The target is a UrcA family protein from a Chloroflexota bacterium: MKRTTLTTLMTTLLALAAFASNSHRASADTGDYIDGMKPFAPVIERWAVDARDLTAAALAKPELACSDEMAEMALRGFSIADDLDGMVSGAPKLLVPRHLQVARELRVMASATELACLDAPGAASQTGDAYASFAGPMKQIRAYVSRAGRMIGR

The starting design is an 86-residue minibinder: MRLKLKAIKDEASGREIEPSDKPLLKLGVFHDPIISDGKPAVQVEVLILHDDLSIDGADFEEPDEESAKAFSDRVSEAFEKAVAEQ

Structure prediction before any mutation:
């Protein structure tokens, strides 16, 4: 075992990580991605399910298509997609295509909810198709976060 | 003493995980059922943790669980040899 400097290096590395929180990172930090994505993934999935269900409900209840609830769904969806875009620079290389697909399909769903007042059947169809394309990659991201988190003790 | 990493290669399939100069710390190998060309298959995800807490990873596809296990065992053996040599 190397003497003395290991504890100092770990303390210095933790301090550098905290110090660098304001700067763009040159390479992925898997721990930061896991810490951010772990609480965020359920939020993403809940919104996607709710958007799919709301556009489907609007087929039976046309008043939902132009409702405040539908408009709020769209705003939340775009906000979630923006947060995902902010995370992509820290995403592990293996996950980048999956991360981008999740963000892309969320924007499609948010756009569909925004336009539901004009075309409720189109919104339901578009959201359903986007959800189907979103679900697999999202499941793979969650699996990675769980597996990699266990490997690094997070 | 600091050791350099060597490529982890599966000679049976000719596939390999990209070599790294970072010390190896831990291996994770995970199986997921998938559908490939309309048929059941197994995705094998290989994750390698380095001493700086970075993770390299790759996904592989095997036709069934028996084949996936055989591949995973070869990866584990290659990893153990790489660790012993570092």

The site is a helical surface where the target's Leu94, Tyr144, Ala148, Met151 and Ile152 offer nonpolar packing beside the polar Arg98, Gln140 and Arg147. The binder meets it with three strands. Its Leu47, Leu49 and Ile55 cover the nonpolar patch, Phe30 lies against target Arg147, and Asp32, Glu45 and Asp59 form salt bridges with the arginines. All structures and binding changes here come from a computational model of the interface, and none is measured.

The first design makes the changes Q43R and E45Q on the binder's second strand. Gln43 only grazes target Arg98 and Gln140, while Glu45 rests on Leu94 and pairs with Arg98 and Arg147. The binder with these changes should bind the target far more avidly than the start, and it becomes the running best. In a shifted pose, Arg43 hydrogen bonds to target Gln140 but sits near the like charge of Arg98. Gln45 stays on target Leu94 and hydrogen bonds to Arg147. A neutral amide appears acceptable here, though the contacts do not readily explain so large a gain.

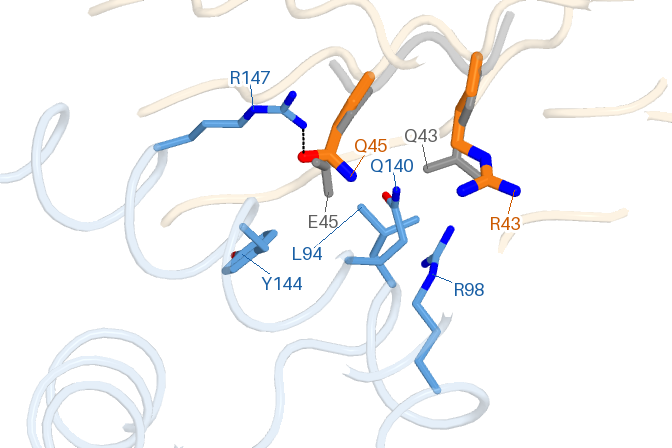
E45Q and Q43R, with old side chains in gray, new ones in orange, and target Leu94, Arg98, Gln140, Tyr144 and Arg147 in blue. Each close-up shows one of several predicted models, with close polar atoms joined by dashes; a bond that most other predictions lack is treated as absent in the text.

The next design combines L47Y and S54H. Leu47, on the second strand, nestles against target Tyr144, Ala148 and Met151, and Ser54, on the third, brushes target Ser27. The pair is predicted to weaken affinity greatly and is dropped. No reliable pose emerges. Tyrosine may be too bulky for the leucine's place, although the histidine could also contribute.

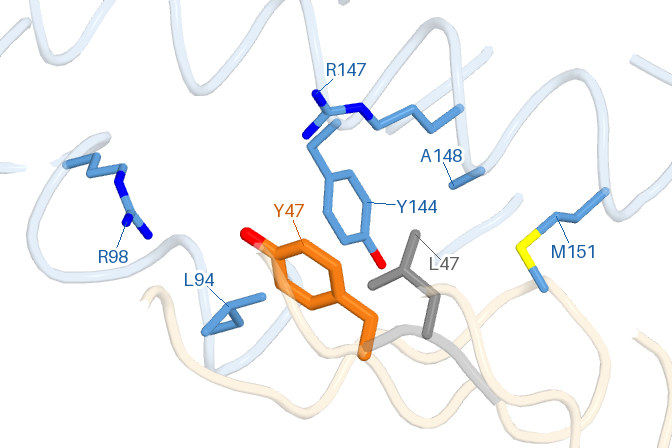
L47Y among target Leu94, Tyr144, Arg147, Ala148 and Met151.

S13Y and H50T change a loop serine and a second-strand histidine, neither in lasting contact with the target. Predicted binding goes down sharply, and the running best stands. The model cannot place this binder with confidence, and the old contacts offer no explanation.

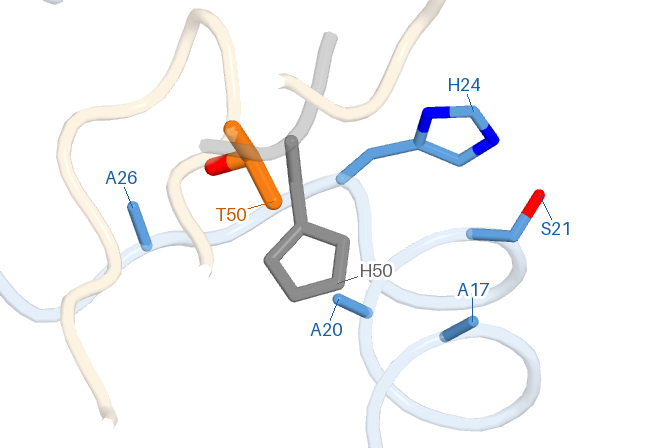
H50T with target Ala17, Ala20, Ser21, His24 and Ala26.

I17V and E18R, in a loop, come with F79Y in the binder's helix. None of the old residues holds a target contact. The modelled hold on the target is far looser, so the changes are discarded. The pose moves, but the new side chains do not engage the target either, so any effect is presumably indirect.

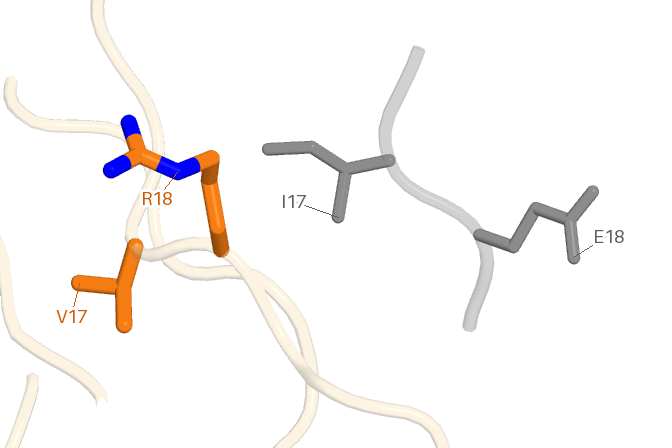
E18R and I17V, with no target residue near enough to draw.

A58I and V75K replace a third-strand alanine that skims target Leu94 and a helix valine outside the interface. The predicted outcome is a loss of affinity, and neither is kept. The binder shifts, with Ile58 still only skimming Leu94. A charge in place of the nonpolar Val75 might disturb the binder's own packing.

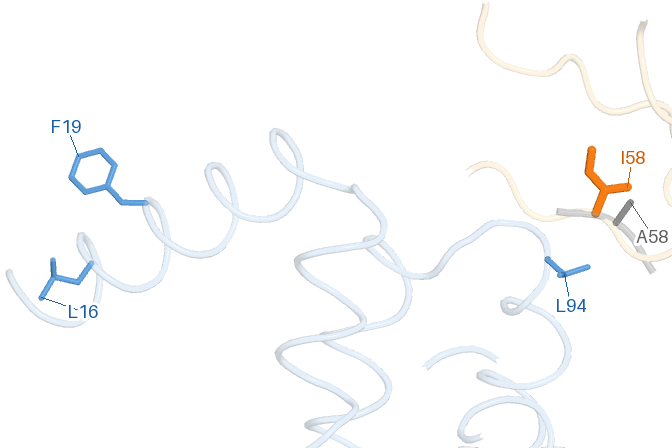
A58I with target Leu16, Phe19 and Leu94.

S13Q and L53I alter the loop's Ser13, which has no regular partner, and the third strand's Leu53, which lightly touches target Ile152. Together they are expected to destabilize the complex severely, and they are set aside. The pose becomes uncertain, a result these marginal contacts do not explain.

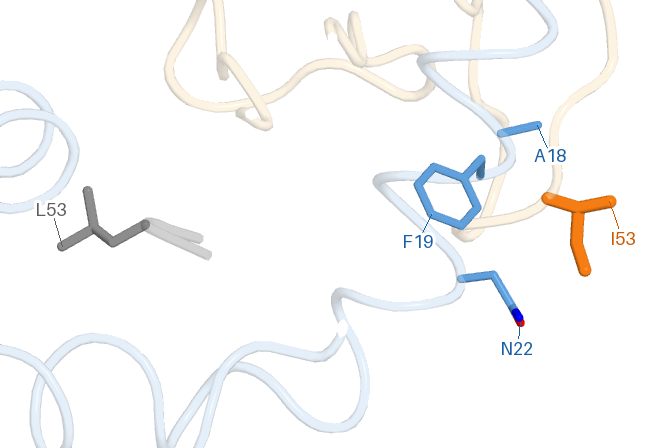
L53I with target Ala18, Phe19 and Asn22.

R43T is paired with L47Y. Binder Arg43 hydrogen bonds to target Gln140 close to Arg98, and Leu47 sits against Tyr144, Ala148 and Met151. This binder should bind far less avidly than the running best, which stays. In the altered pose, Thr43 has no stable contact, and Tyr47 meets target Leu94, Tyr144, Arg147 and Met151 but not Ala148. Binder Gln45 leaves Leu94 and gains a hydrogen bond to Gln140. The larger ring may push the strand out of its fit, though the change at 43 could matter too.

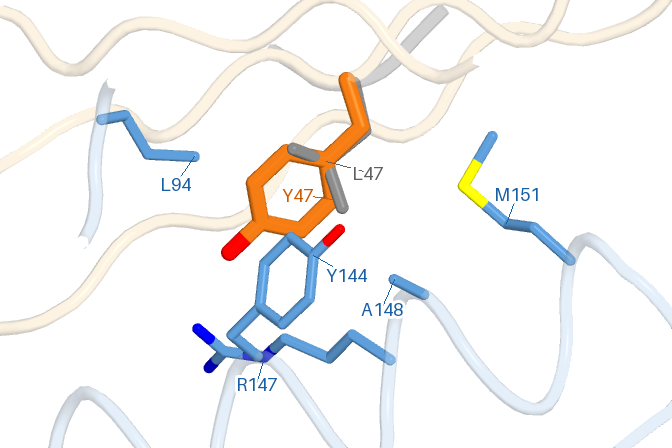
L47Y with target Leu94, Tyr144, Arg147, Ala148 and Met151.

S13T and R15K are conservative changes to loop residues with no settled target contact. They are predicted to weaken affinity and are not carried forward. Neither new residue engages the target, yet the pose shifts: binder Val46 and Ile48 meet target Phe19, and Ile55 forms a backbone-to-backbone hydrogen bond with target Ala26. These additions outside the main site do not account for the loss.

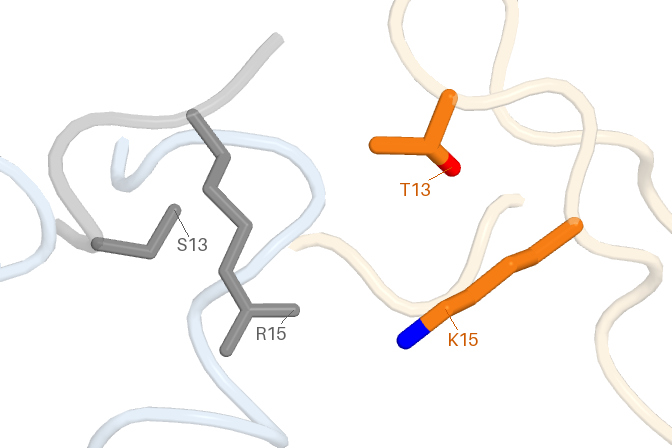
S13T and R15K, with no target residue within drawing range.

R2K, I17Y and S20Y also change loop residues that lack a consistent partner. Computed binding goes down, leaving the running best in place. The binder repositions, with Tyr17 on target Ala17 and Ser21, and Tyr20 on target Phe19 and Ala20. Binder Val46 and Ile48 also reach Phe19, while Lys22 approaches target Arg25. That repulsion, or the move itself, may outweigh the added packing.

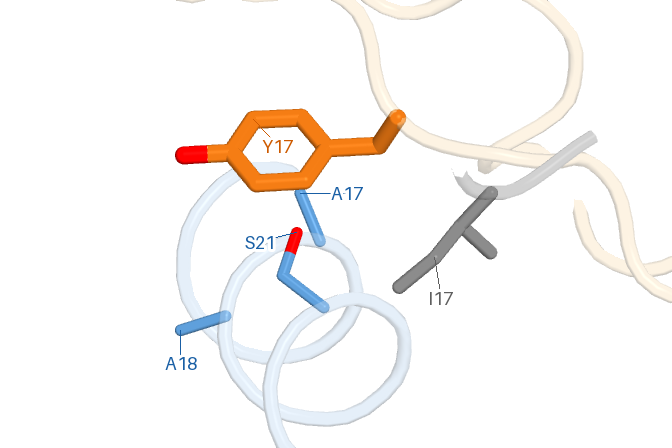
I17Y with target Ala17, Ala18 and Ser21.

L47E and D52E put glutamate in place of the leucine against target Tyr144, Ala148 and Met151, and of a loop aspartate with no persistent contact. The predicted hold is much looser, and both are dropped. No dependable pose is found. Burying a carboxylate against this nonpolar patch is the likely cost.

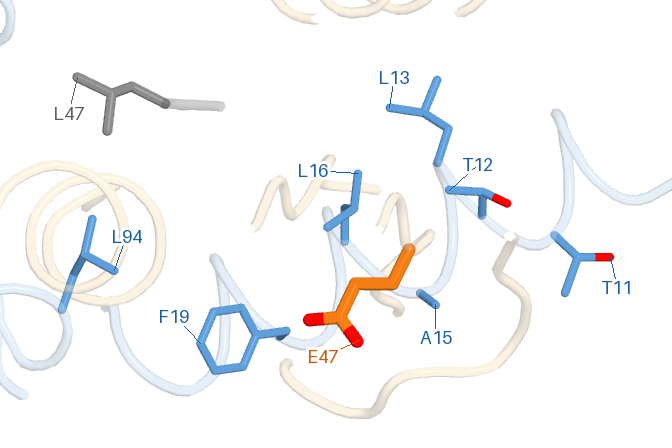
L47E with target residues including Leu13, Leu16, Phe19 and Leu94.

A7N and A58Q turn two alanines into amides. Ala7 is in a loop with no steady partner, and Ala58 grazes target Leu94. The prediction is a gain of affinity, and both changes join the running best. The pose shifts, but Asn7 finds no partner and Gln58 still only grazes Leu94. The contacts do not reveal which change helps or why.

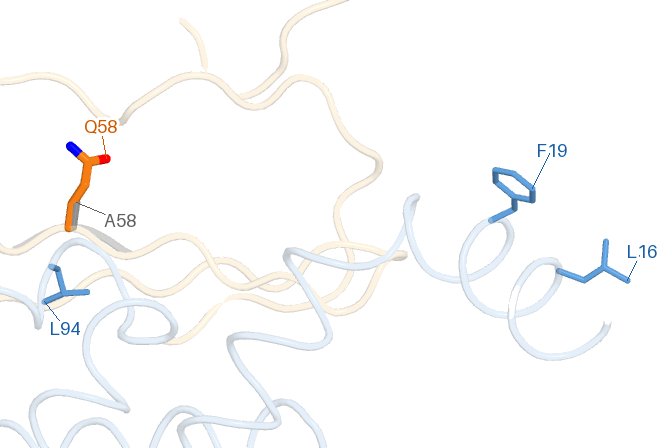
A58Q with target Leu16, Phe19 and Leu94.

F30Q and S54F remove an aromatic ring from the first strand and add one to the third. Binder Phe30 lies against target Arg147, and Ser54 now rests on target Ser27. The changes are computed to destabilize the complex greatly and are rejected. The binder has no clear placement. A ring can pack along arginine's flat guanidinium group, so losing it is one plausible cause; crowding at 54 is another.

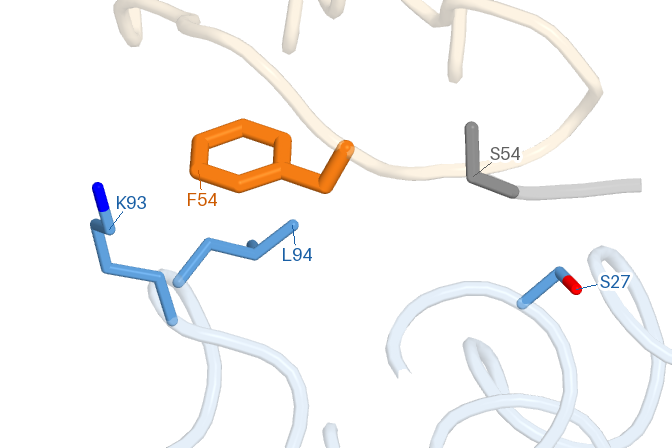
S54F with target Ser27, Lys93 and Leu94.

F30M, L53R and S54I come together. Phe30 and Ser54 lean on target Arg147 and Ser27 respectively, while Leu53 just reaches Ser27 and Ile152. This binder should bind far less avidly than the running best and is not kept. Its pose is unresolved. Flexible methionine may be a poor substitute for the ring, but this design also enlarges residue 54 and adds a charge beside it.

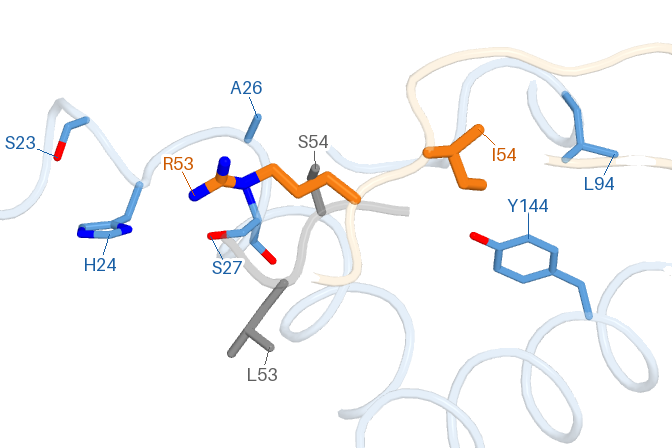
S54I and L53R with target residues including Ala26, Ser27, Leu94 and Tyr144.

D32V and I55Y replace the first-strand aspartate paired with target Arg147 and the third-strand isoleucine seated on target Thr30, Ala148 and Ile152. They are predicted to weaken affinity greatly, so the running best stands. No trustworthy pose results. Valine cannot form the salt bridge and tyrosine may overfill the isoleucine's place, so either could be responsible.

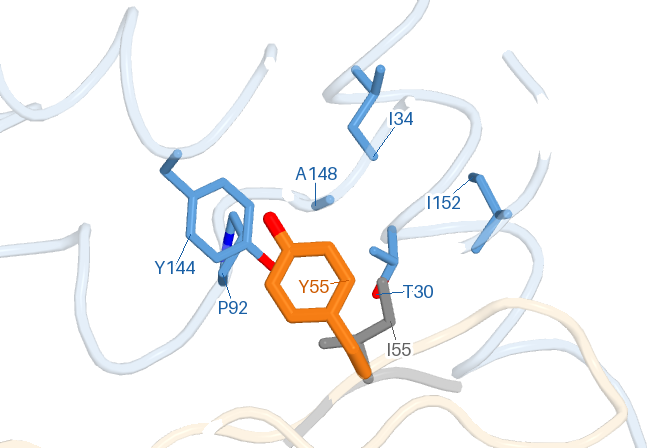
I55Y with target residues including Thr30, Tyr144, Ala148 and Ile152.

L27M and L47F exchange two leucines for other nonpolar residues. Leu27, on the first strand, brushes target Met151, and Leu47 contacts Tyr144, Ala148 and Met151. Expected binding falls steeply, and both leucines stay. The model settles on no firm pose. As with tyrosine, a ring at 47 may have the wrong shape, though L27M is not ruled out.

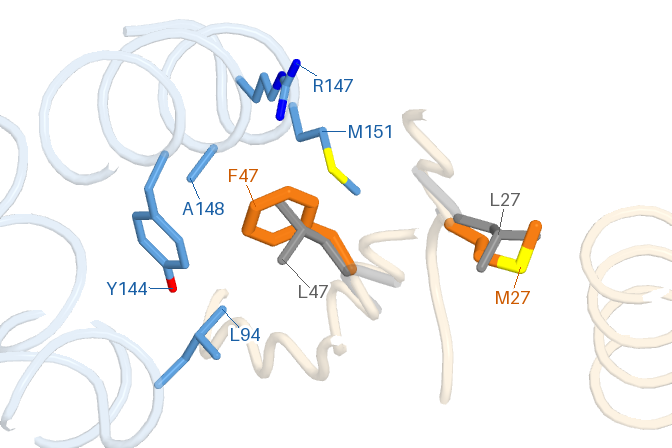
L47F and L27M with target Leu94, Tyr144, Arg147, Ala148 and Met151.

L25K, R43Q and E77K add two lysines and restore the original glutamine at 43. Leu25, on the first strand, and Glu77, in the helix, have no lasting target contact. Arg43 remains near target Arg98 but by now lacks its bond to Gln140. The modelled hold is tighter, and this design becomes the running best. Gln43 hydrogen bonds to both Arg98 and Gln140, the new lysines stay unengaged, and binder Lys26 loses a hydrogen bond to the backbone of target Met151. Trading repulsion for hydrogen bonds is a plausible reason, although the lysines' share cannot be separated.

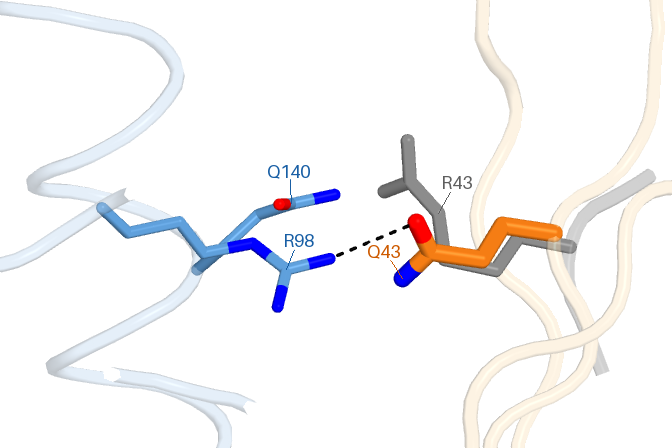
R43Q with target Arg98 and Gln140.

D32E and L49E lengthen the acid paired with target Arg147 and replace the second-strand leucine lying on target Met151 and Ile152. The predicted outcome is a large loss of affinity, and neither is adopted. Glu32 keeps the salt bridge, while Glu49 retains Ile152 but loses Met151. Binder Gln43, Gln45 and Ile55 lose target Arg98, Leu94 and Ala148 respectively. In exchange, binder Lys26 regains its bond to Met151, Leu47 reaches Arg147, and the Ile55 backbone bonds to target Thr30. A charge on the nonpolar patch seems the likelier cause, though the longer acid at 32 may also strain the fit.

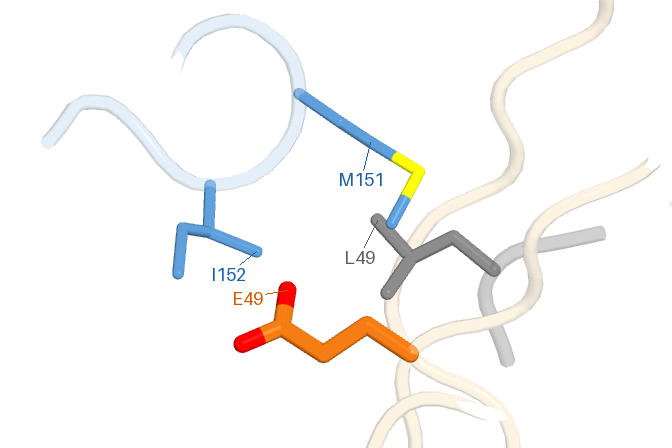
L49E with target Met151 and Ile152.

L27D, Q43L and L49G span both parts of the site. Leu27 grazes target Met151, Gln43 bonds to Arg98 and Gln140, and Leu49 covers Met151 and Ile152. The changes are expected to destabilize the complex severely and are discarded. No convincing pose remains. Leucine cannot make the amide's hydrogen bonds and glycine has no side chain to pack, so several losses probably add up.

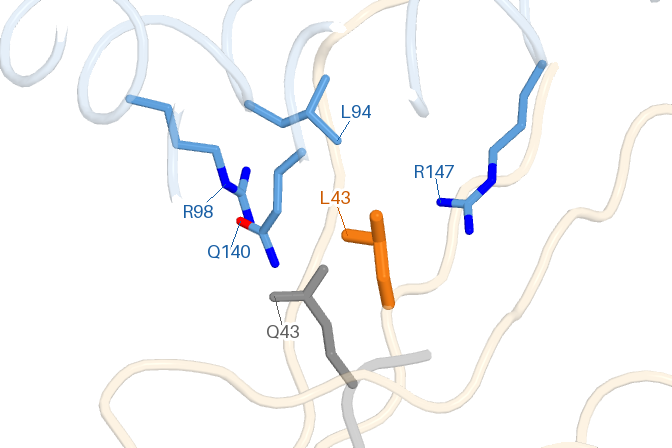
Q43L with target Leu94, Arg98, Gln140 and Arg147.

Q43D and S76A change the glutamine bonded to target Arg98 and Gln140 and a helix serine outside the interface. This binder should bind less avidly than the running best, which is retained. Asp43 makes only glancing contact with Arg98, and Ala76 has no partner. Despite its complementary charge, aspartate may be too short to bridge the two target residues.

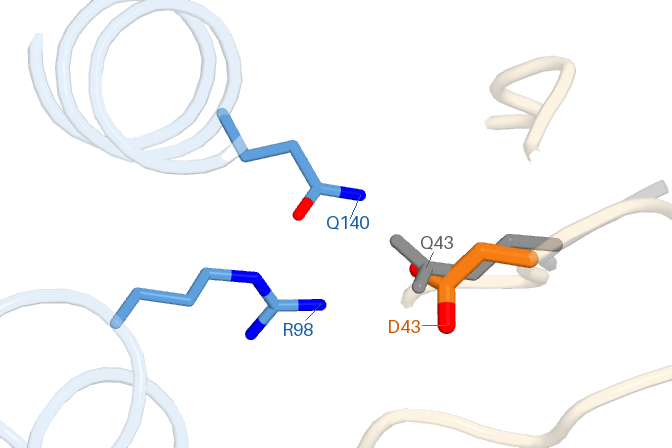
Q43D with target Arg98 and Gln140.

The best design overall carries A7N, L25K, E45Q, A58Q and E77K. Its interface is modelled with confidence, and it is predicted to bind far more tightly than the start.

Its sequence is: MRLKLKNIKDEASGREIEPSDKPLKKLGVFHDPIISDGKPAVQVQVLILHDDLSIDGQDFEEPDEESAKAFSDRVSKAFEKAVAEQ

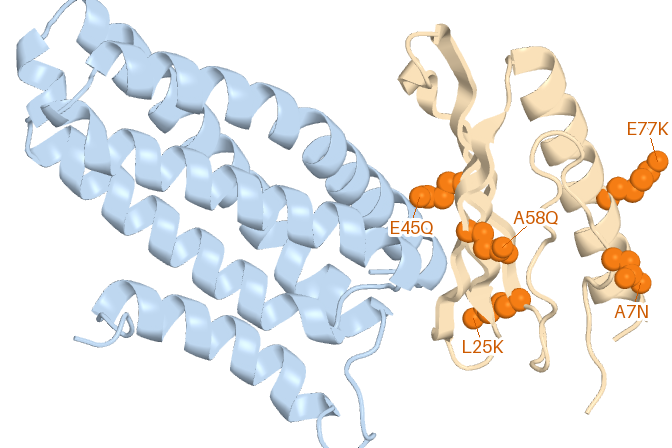
The whole final complex, with the target in pale blue, the binder in pale orange, and side chains that differ from the start as orange spheres.

The predictions favor a binder that covers this target's nonpolar patch with aliphatic side chains: Leu47 on Tyr144, Ala148 and Met151, Leu49 on Met151 and Ile152, and Ile55 on Thr30, Ala148 and Ile152. Binder Lys26 adds packing on Met151. On the polar side, they favor a ring at binder position 30 and an acid at 32 for target Arg147, and an acid at 59 for target Arg98, although 59 is never varied. Neutral amides suit the second strand, with Gln43 bonding to target Arg98 and Gln140, and Gln45 bonding to Arg147 while resting on Leu94.

The predictions disfavor designs with rings at 47 or 55, acids at 47 or 49, glycine at 49, larger residues at 54, or a short or nonpolar side chain at 43. Every design alters several positions, so each of these preferences is an inference. Extra contacts around target Phe19 bring no predicted gain, and changes to the binder's loops and helix call for care, since designs can shift pose and lose predicted affinity even when no changed residue touches the target.